Scientist: The target is a ferredoxin from Pseudomonadota, with this sequence: MAVLSEVKMQSNPPTLITDGAGVEALCQSCGVCCSTFRISFYWGETTAAEGGFVPVELTEQMNLYRSCMKGSSQSKPRCIALAGNLGESVTCTVYENRPSPCREYDVFDAQGELNPRCNQARAKHGFEPLNVRFVPKTTA

The starting minibinder is: GEEDELVNISNVSDEYLDRKIEEFLAEEKIKVKLSKSKRRRVVKMFLESVSHPVKEGKISRKEMLELLRDIAIDVARKASGKYPYGMDMNYQ

Folding the sequences together gives this model.
Amino acid sequence: MAVLSEVKMQSNPPTLITDGAGVEALCQSCGVCCSTFRISFYWGETTAAEGGFVPVELTEQMNLYRSCMKGSSQSKPRCIALAGNLGESVTCTVYENRPSPCREYDVFDAQGELNPRCNQARAKHGFEPLNVRFVPKTTA
Amino acid sequence: GEEDELVNISNVSDEYLDRKIEEFLAEEKIKVKLSKSKRRRVVKMFLESVSHPVKEGKISRKEMLELLRDIAIDVARKASGKYPYGMDMNYQ
């Protein structure tokens, strides 16, 4: 009974994500990265600089070079731009003007495997791990 | 002198900045060599940050070197792929 039950016999097949809209929907059902990481970037990405796009009023200056999103640099972080409920439904209120760390975060690697940071962050928030893979439709 | 000397940025050459970038990366034991484009990005971000409204262009030599060092290391670490740029858990 107990000994055999400790052996994982088979995992459930992953849910397949096939395009960018699917990735966006996945992240909108989660949101934990926006409440886990300090989000910092070059201050020139803010509207304090010509050509900047991140609303500067939503940021804090960390030093001469870096800014961070308000709320993200504290012991219980939550980016000021995150709206909604973690693990259910969230949106980024500045999605079109996200700083580079958020814009460049690869949810899936080149092999279609979920970025391990996603489930590490989910575990810190007490959520079940995501069981997903990315399989682009273009190969079909 | 002991007073921090303000730097005249117009007198700082690209060659000087490139050399300091190489020195800082070597001191940090960062084995990634920055491409020309990444070095130009480091220099661009450095010059823009020296002009940051908080400093109004008044930067000491010590502050200048610290700023350049921080930018060079950050760009090099992002280029290495070992460390996610701008998303960390070092808050406490």
């Amino acid at each position: 009974m107990a000994v055999l039950s400790e052996v994982k016999m088979q995992s459930n097949p992953p849910t397949l994500i096939t395009d960018g809209a699917g990735v966006e929907a996945l992240c909108q059902s989660c949101g934990v990265c926006c409440s886990t990481f300090r989000i910092s970037f070059y201050w020139g990405e803010t509207t304090a600089a010509e050509g900047g796009f991140v609303p500067v009023e939503l940021t804090e200056q960390m030093n001469l070079y870096r800014s961070c999103m308000k709320g993200s640099s504290q012991s219980k972080p939550r980016c000021i731009a995150l709206a909604g409920n973690l693990g259910e439904s969230v949106t980024c209120t500045v999605y079109e003007n996200r700083p580079s760390p958020c814009r460049e975060y690869d949810v899936f690697d080149a092999q279609g495997e979920l970025n391990p940071r996603c489930n590490q962050a989910r575990a810190k928030h007490g959520f079940e791990p995501l069981n997903v893979r990315f399989v682009p439709k273009t190969t079909a | 002198g002991e007073e921090d000397e303000l730097v005249n940025i117009s007198n700082v050459s690209d060659e000087y900045l490139d050399r300091k970038i190489e020195e800082f990366l070597a001191e940090e034991k960062i084995k990634v060599k920055l491409s020309k484009s990444k070095r130009r990005r480091v220099v661009k971000m450095f010059l823009e940050s020296v002009s940051h409204p908080v400093k109004e262009g008044k930067i000491s030599r010590k502050e200048m070197l610290e700023l350049l060092r921080d930018i060079a290391i950050d760009v090099a670490r992002k280029a290495s792929g070992k460390y996610p740029y701008g998303m960390d858990m070092n808050y406490q």

Colleague: All the structures and binding effects here are predictions from computer-generated interfaces, not measurements.

Scientist: What happens with aspartate in place of Tyr91, in the binder's tail?

Colleague: Predicted binding is essentially unchanged. Tyr91 hydrogen-bonds to the backbone of target Thr36 and lies against Gln74, Ser75 and Pro77, while aspartate finds no lasting partner. Those contacts appear dispensable, and the starting design remains our template.

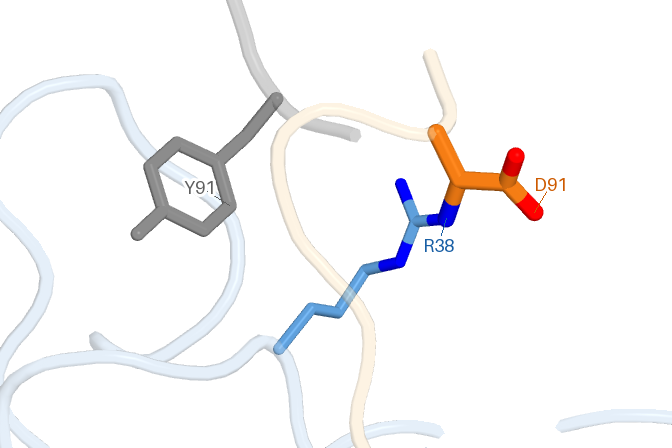
Aspartate in place of Tyr91 near target Arg38, with the old binder laid onto the new pose, the old side chain gray, the new one orange and the target blue. Here and below, any dashes link polar atoms that lie close in one sampled model; a bond that most other predictions lack is treated as absent in the text.

Scientist: And alanine in place of Ser49, in the binder's second helix?

Colleague: The modelled interface deteriorates sharply. Ser49 hydrogen-bonds to target Trp43, whereas alanine has no hydroxyl and only grazes Tyr42, Trp43 and Leu64. New contacts elsewhere, including binder Ile59 with target Leu64, do not compensate. I infer that this small polar group helps position the helix.

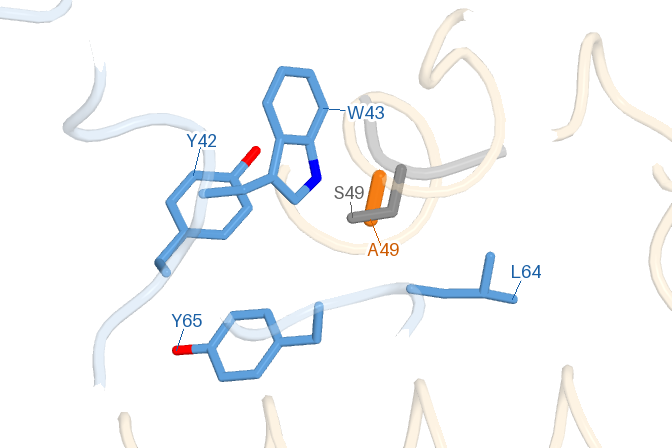
Alanine in place of Ser49, with target Tyr42, Trp43, Leu64 and Tyr65.

Scientist: What about aspartate in place of Met87, in the tail?

Colleague: That variant is far less likely to bind, by the model. Met87 nestles among target Phe37, Pro101, Cys102 and Tyr105, and its backbone hydrogen-bonds to Arg117. With aspartate, the binder adopts a different pose, and the residue instead pairs its backbone with that of target Arg38. A short, charged side chain is probably ill suited to such a hydrophobic patch.

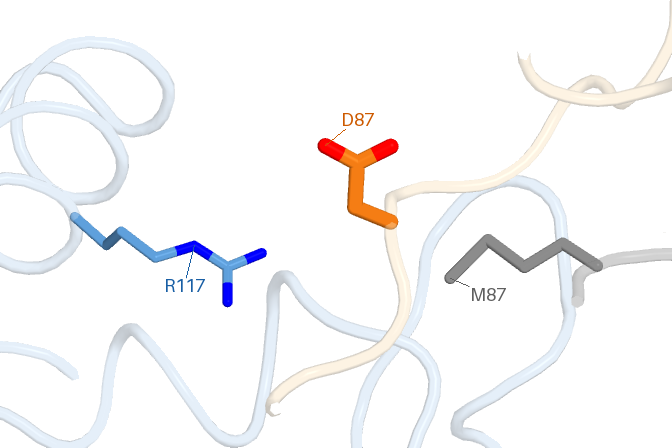
Aspartate in place of Met87 near target Arg117, with the old binder laid onto the new pose.

Scientist: Next door, how does proline in place of Gly86 fare?

Colleague: It is about as good a predicted binder as the template. Gly86 makes a backbone hydrogen bond with target Ser40, and proline, which lacks an amide hydrogen, keeps no regular contact. The salt bridge from binder Lys78 to target Glu104 also goes, as do the contacts of binder Pro84 with Arg117 and binder Met89 with Lys124. The contacts don't explain why these losses cost so little.

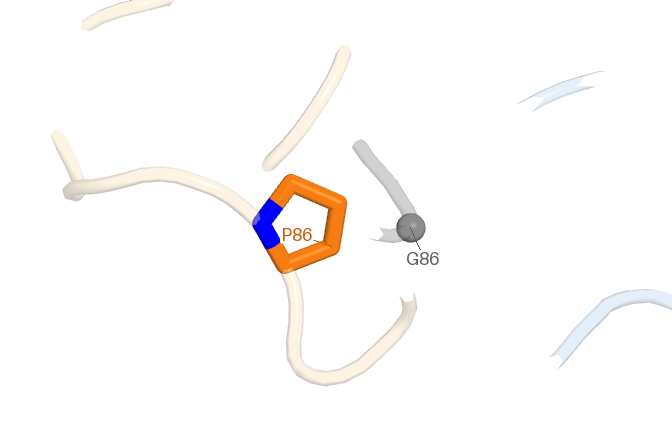
Proline in place of Gly86, with the old binder laid onto the new pose and no target residue near enough to draw.

Scientist: What does tyrosine in place of Asp88 do?

Colleague: It is expected to hurt. Asp88 holds target Arg38 through both a backbone hydrogen bond and a salt bridge, but tyrosine merely brushes Arg38, Ser40 and Arg66. The pose shifts, and binder Gly86 loses its bond to Ser40, although binder Tyr85 reaches target Tyr105. The acidic side chain probably helps keep the tail aligned with the target's strand.

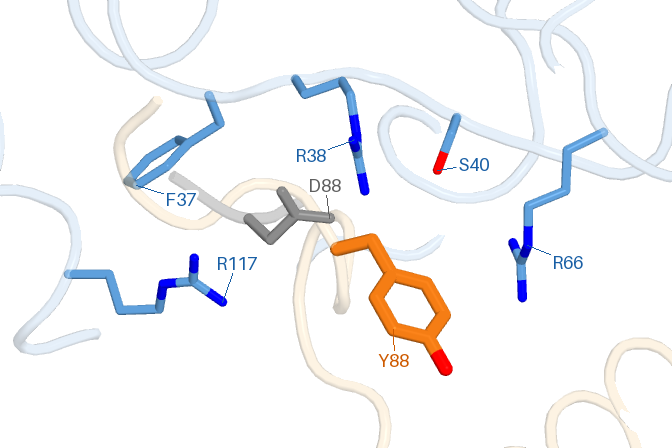
Tyrosine in place of Asp88, with target Phe37, Arg38, Ser40, Arg66 and Arg117.

Scientist: Moving to the binder's third helix, what about lysine in place of Asp74?

Colleague: Predicted binding is greatly reduced. Asp74 rests against target Tyr65, hydrogen-bonds to it and forms a salt bridge with Arg66. The lysine variant cannot be placed reliably on the target, so its contacts are unknown. Repulsion between lysine and Arg66 is a plausible cause.

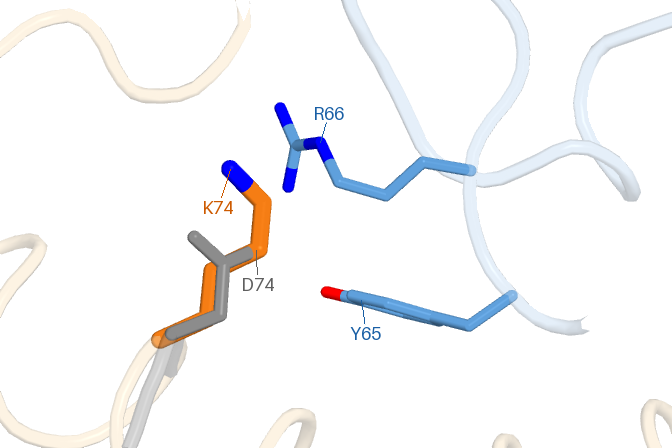
Lysine in place of Asp74, laid onto the earlier design's pose beside target Tyr65 and Arg66.

Scientist: And leucine in place of Tyr85, back in the tail?

Colleague: The modelled interface holds roughly steady. Tyr85 leans on target Pro101, which leucine only skims, so the ring seems to contribute little. The template is still the starting design.

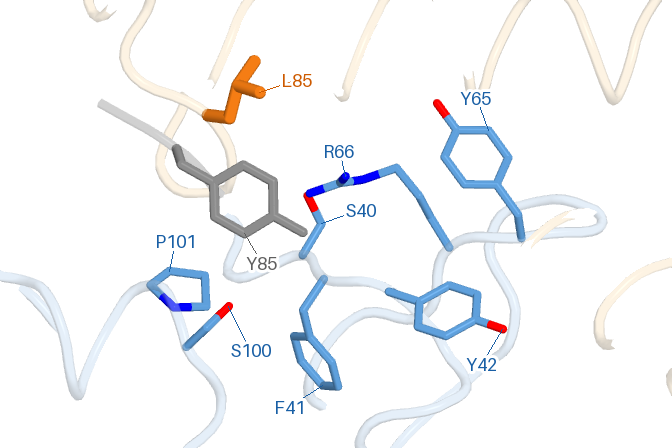
Leucine in place of Tyr85, with target residues including Ser40, Tyr42, Arg66 and Pro101.

Scientist: How about tyrosine in place of Pro53, in the second helix?

Colleague: The modelled interface improves. Pro53 has no consistent contact with the target, whereas tyrosine settles against Trp43, Gln61 and Leu64, though binder Lys55 loses touch with Leu64. The broad ring probably covers a largely nonpolar surface that proline leaves unused, and removing proline may also suit the helix. This variant becomes the template.

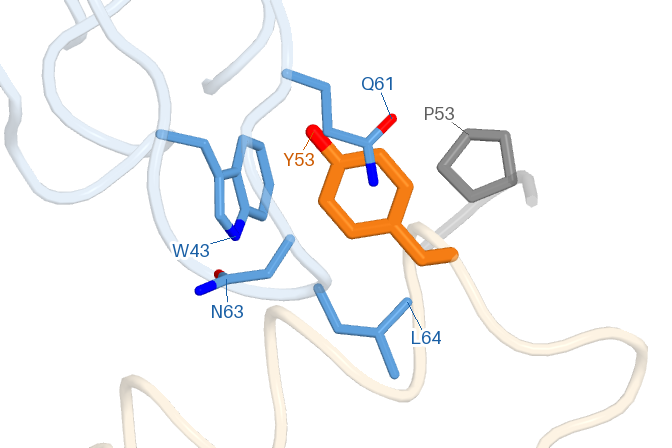
Tyrosine in place of Pro53 near target Trp43, Gln61, Asn63 and Leu64, with the old binder laid onto the new pose.

Scientist: In the same helix, what comes of aspartate in place of Glu48?

Colleague: It gives a better predicted binder. Glu48 hydrogen-bonds to target Tyr42, while the shorter aspartate makes only glancing contact with Tyr42 and Trp43. Meanwhile, binder Ser49 gains contact with target Tyr65. The helix may sit more comfortably, but the contacts don't fully explain the gain. The template now carries both Tyr53 and Asp48.

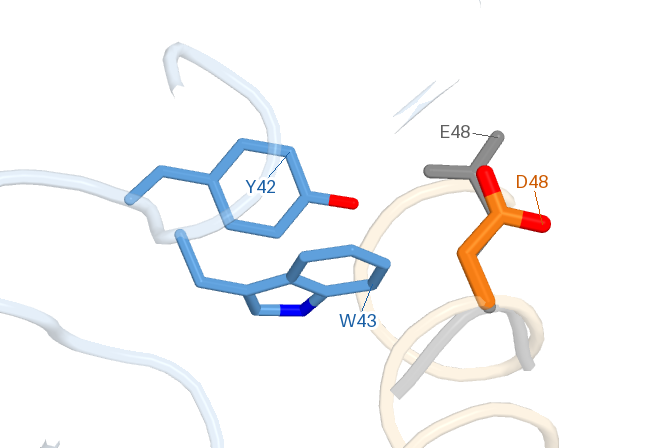
Aspartate in place of Glu48, with target Tyr42 and Trp43.

Scientist: What about leucine in place of Ser51?

Colleague: Predicted binding stays about the same. Neither side chain engages the target in a sustained way, so the added hydrophobic surface apparently has nothing to meet. Ser51 stays.

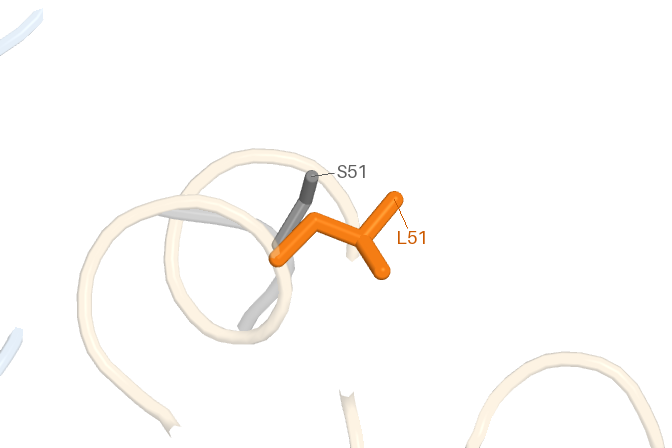
Leucine in place of Ser51, with no target residue near enough to draw.

Scientist: And isoleucine in place of His52?

Colleague: The variant is less likely to bind, by the model. Both residues lie against target Trp43, but the surroundings change. Binder Ser49 and Asp70 lose contacts with target Tyr65, and binder Tyr85 leaves Arg66, while binder Met45 gains Tyr65 and binder Tyr53 hydrogen-bonds to Gln61. A flat histidine ring may fit the tryptophan better than a branched side chain does, though the contacts don't settle that.

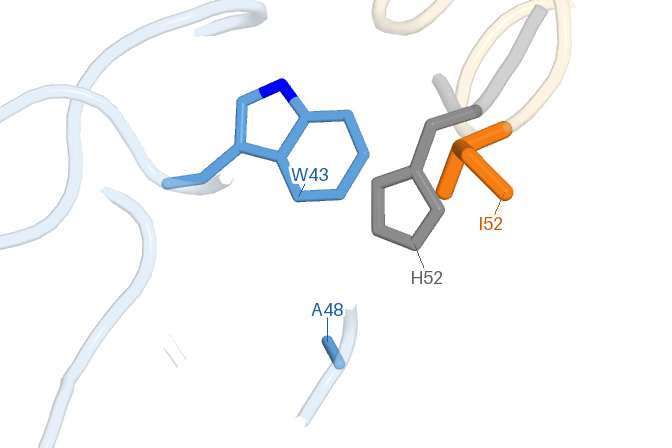
Isoleucine in place of His52, with target Trp43 and Ala48.

Scientist: Returning to the third helix, what does tryptophan in place of Asp74 do?

Colleague: It leaves predicted binding largely unchanged. The hydrogen bond to target Tyr65 and the salt bridge with Arg66 give way to a large ring lying against Phe41, Tyr42, Tyr65 and Arg66. Elsewhere, binder Asp70 and Asn90 lose hydrogen bonds to target Tyr65 and Arg38, respectively, and binder Tyr85 parts from Arg66. The added packing seems to balance the losses. So the salt bridge is replaceable, which suggests that lysine's problem is its positive charge. The template keeps Asp74.

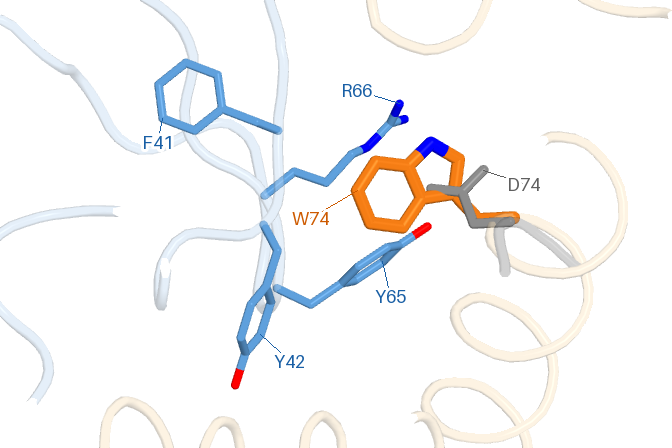
Tryptophan in place of Asp74, with target Phe41, Tyr42, Tyr65 and Arg66.

Scientist: How does valine in place of Tyr53 compare?

Colleague: It is a poorer predicted binder. Of the target residues tyrosine covers, valine keeps Leu64 but misses Trp43 and Gln61. Farther away, binder Tyr91 loses its contacts with target Thr36 and Pro77. Taken with the proline comparison, this suggests that the position benefits from the ring's reach, and that being hydrophobic is not enough.

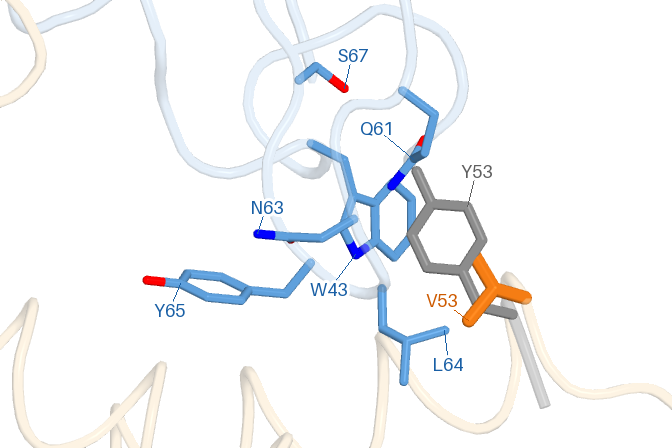
Valine in place of Tyr53, with target residues including Trp43, Gln61 and Leu64.

Scientist: What about glutamate in place of Asp70, in the third helix?

Colleague: The modelled interface is neither better nor worse to speak of. Both residues sit against target Tyr65, but glutamate exchanges a backbone hydrogen bond with Tyr65 for a hydrogen bond to Asn63. Binder Ser49 trades its Tyr65 contact for a bond to the backbone of target Leu64, and binder Tyr85 and Asn90 let go of Arg66 and Arg38, respectively. Either acid seems to be accommodated, and Asp70 stays.

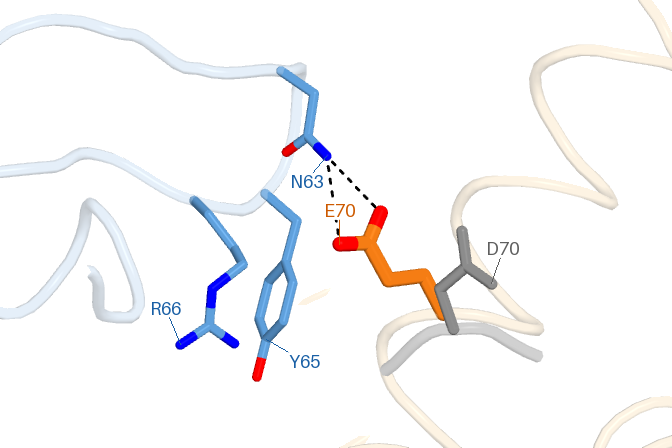
Glutamate in place of Asp70, with target Asn63, Tyr65 and Arg66.

Scientist: In the tail, what happens with isoleucine in place of Pro84?

Colleague: Predicted binding hardly moves. Isoleucine rests against target Arg117 as proline does, so proline's rigid ring appears unnecessary here.

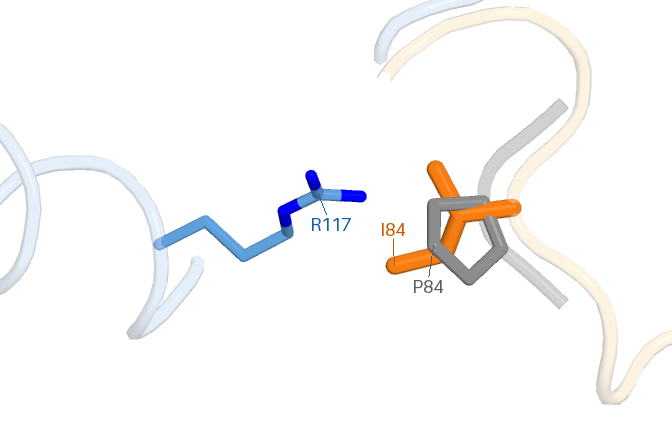
Isoleucine in place of Pro84, with target Arg117.

Scientist: And tryptophan in place of Pro84?

Colleague: That variant is about as likely to bind as the template, by the model. Tryptophan has only slight contact with target Asn115 and Arg117. Its bulk is tolerated, and proline's closer contact with Arg117 seems to count for little.

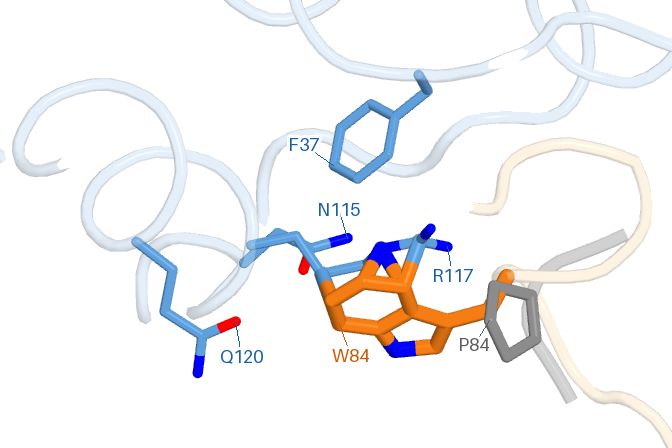
Tryptophan in place of Pro84, with target Phe37, Asn115, Arg117 and Gln120.

Scientist: What about aspartate in place of Pro84?

Colleague: It is expected to make little difference. Aspartate keeps the contact with target Arg117 and adds a salt bridge to it, while binder Tyr85 gains a hydrogen bond to the backbone of target Tyr42. The site may be exposed enough that water competes with the charge pair, which would also fit its tolerance of such different side chains. The template retains Pro84.

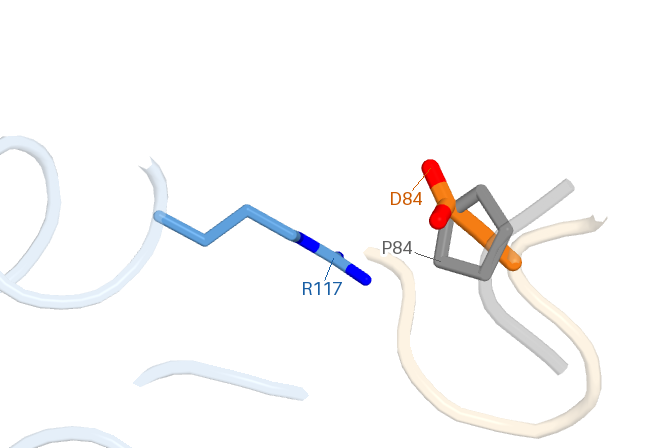
Aspartate in place of Pro84, with target Arg117.

Scientist: How does phenylalanine in place of Met45, in the second helix, turn out?

Colleague: Predicted binding is reduced. Met45 lies against target Tyr42, and phenylalanine contacts both Tyr42 and Tyr65. However, binder Ser49 loses its contact with Tyr65, and binder Asp70 swaps its backbone hydrogen bond with Tyr65 for a hydrogen bond to Asn63 and a salt bridge with Arg66. The rigid ring may disturb a fit that flexible methionine allows.

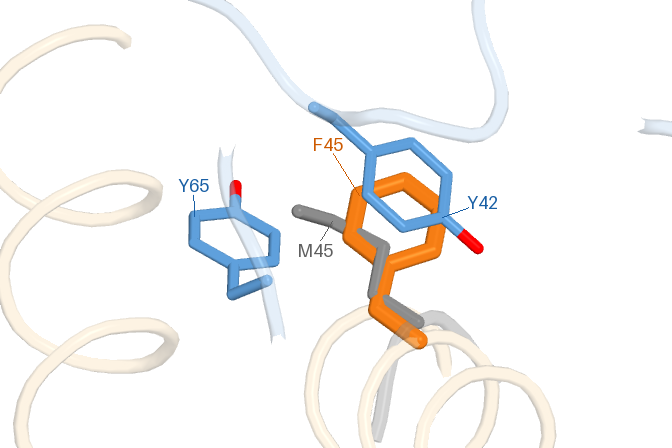
Phenylalanine in place of Met45, with target Tyr42 and Tyr65.

Scientist: Which design comes out best overall?

Colleague: The template with two mutations, tyrosine in place of Pro53 and aspartate in place of Glu48. It is a far better predicted binder than the starting design, and its interface is modelled with confidence. Its sequence is: GEEDELVNISNVSDEYLDRKIEEFLAEEKIKVKLSKSKRRRVVKMFLDSVSHYVKEGKISRKEMLELLRDIAIDVARKASGKYPYGMDMNYQ

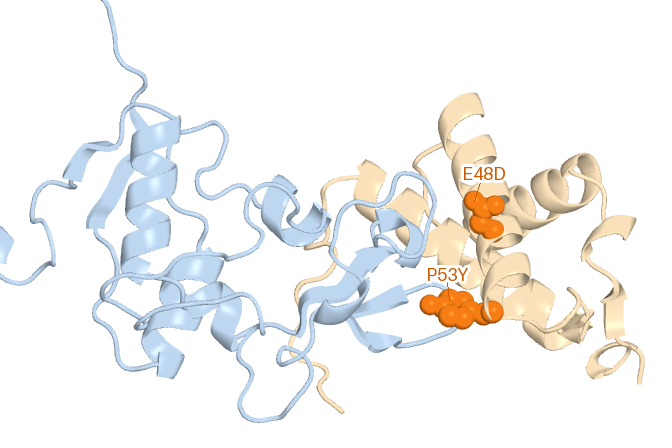
The whole final complex, with the target pale blue, the binder pale orange and the changed side chains, Asp48 and Tyr53, as orange spheres.

Scientist: So what does this target want from a binder?

Colleague: In the second helix, the predictions favor a large aromatic residue at binder position 53, spanning target Trp43, Gln61 and Leu64, with Ser49 hydrogen-bonding to Trp43 and His52 beside that same ring. They also prefer the shorter acid at 48 and flexible methionine at 45. In the third helix, binder Leu67, Asp70, Ile71 and Asp74 gather around target Tyr65, and position 74 accepts either an acid that pairs with Arg66 or a broad aromatic ring.

In the tail, they favor hydrophobic Met87 against target Phe37, Pro101, Cys102 and Tyr105, and acidic Asp88 paired with Arg38. Binder positions 51, 84, 85, 86 and 91 tolerate the mutations tried, without a predicted gain.

Above all, the predictions argue against a positive charge at binder position 74, an acid at 87 and losing the hydroxyl at 49. They also disfavor tyrosine at 88, phenylalanine at 45, isoleucine at 52 and a small side chain at 53.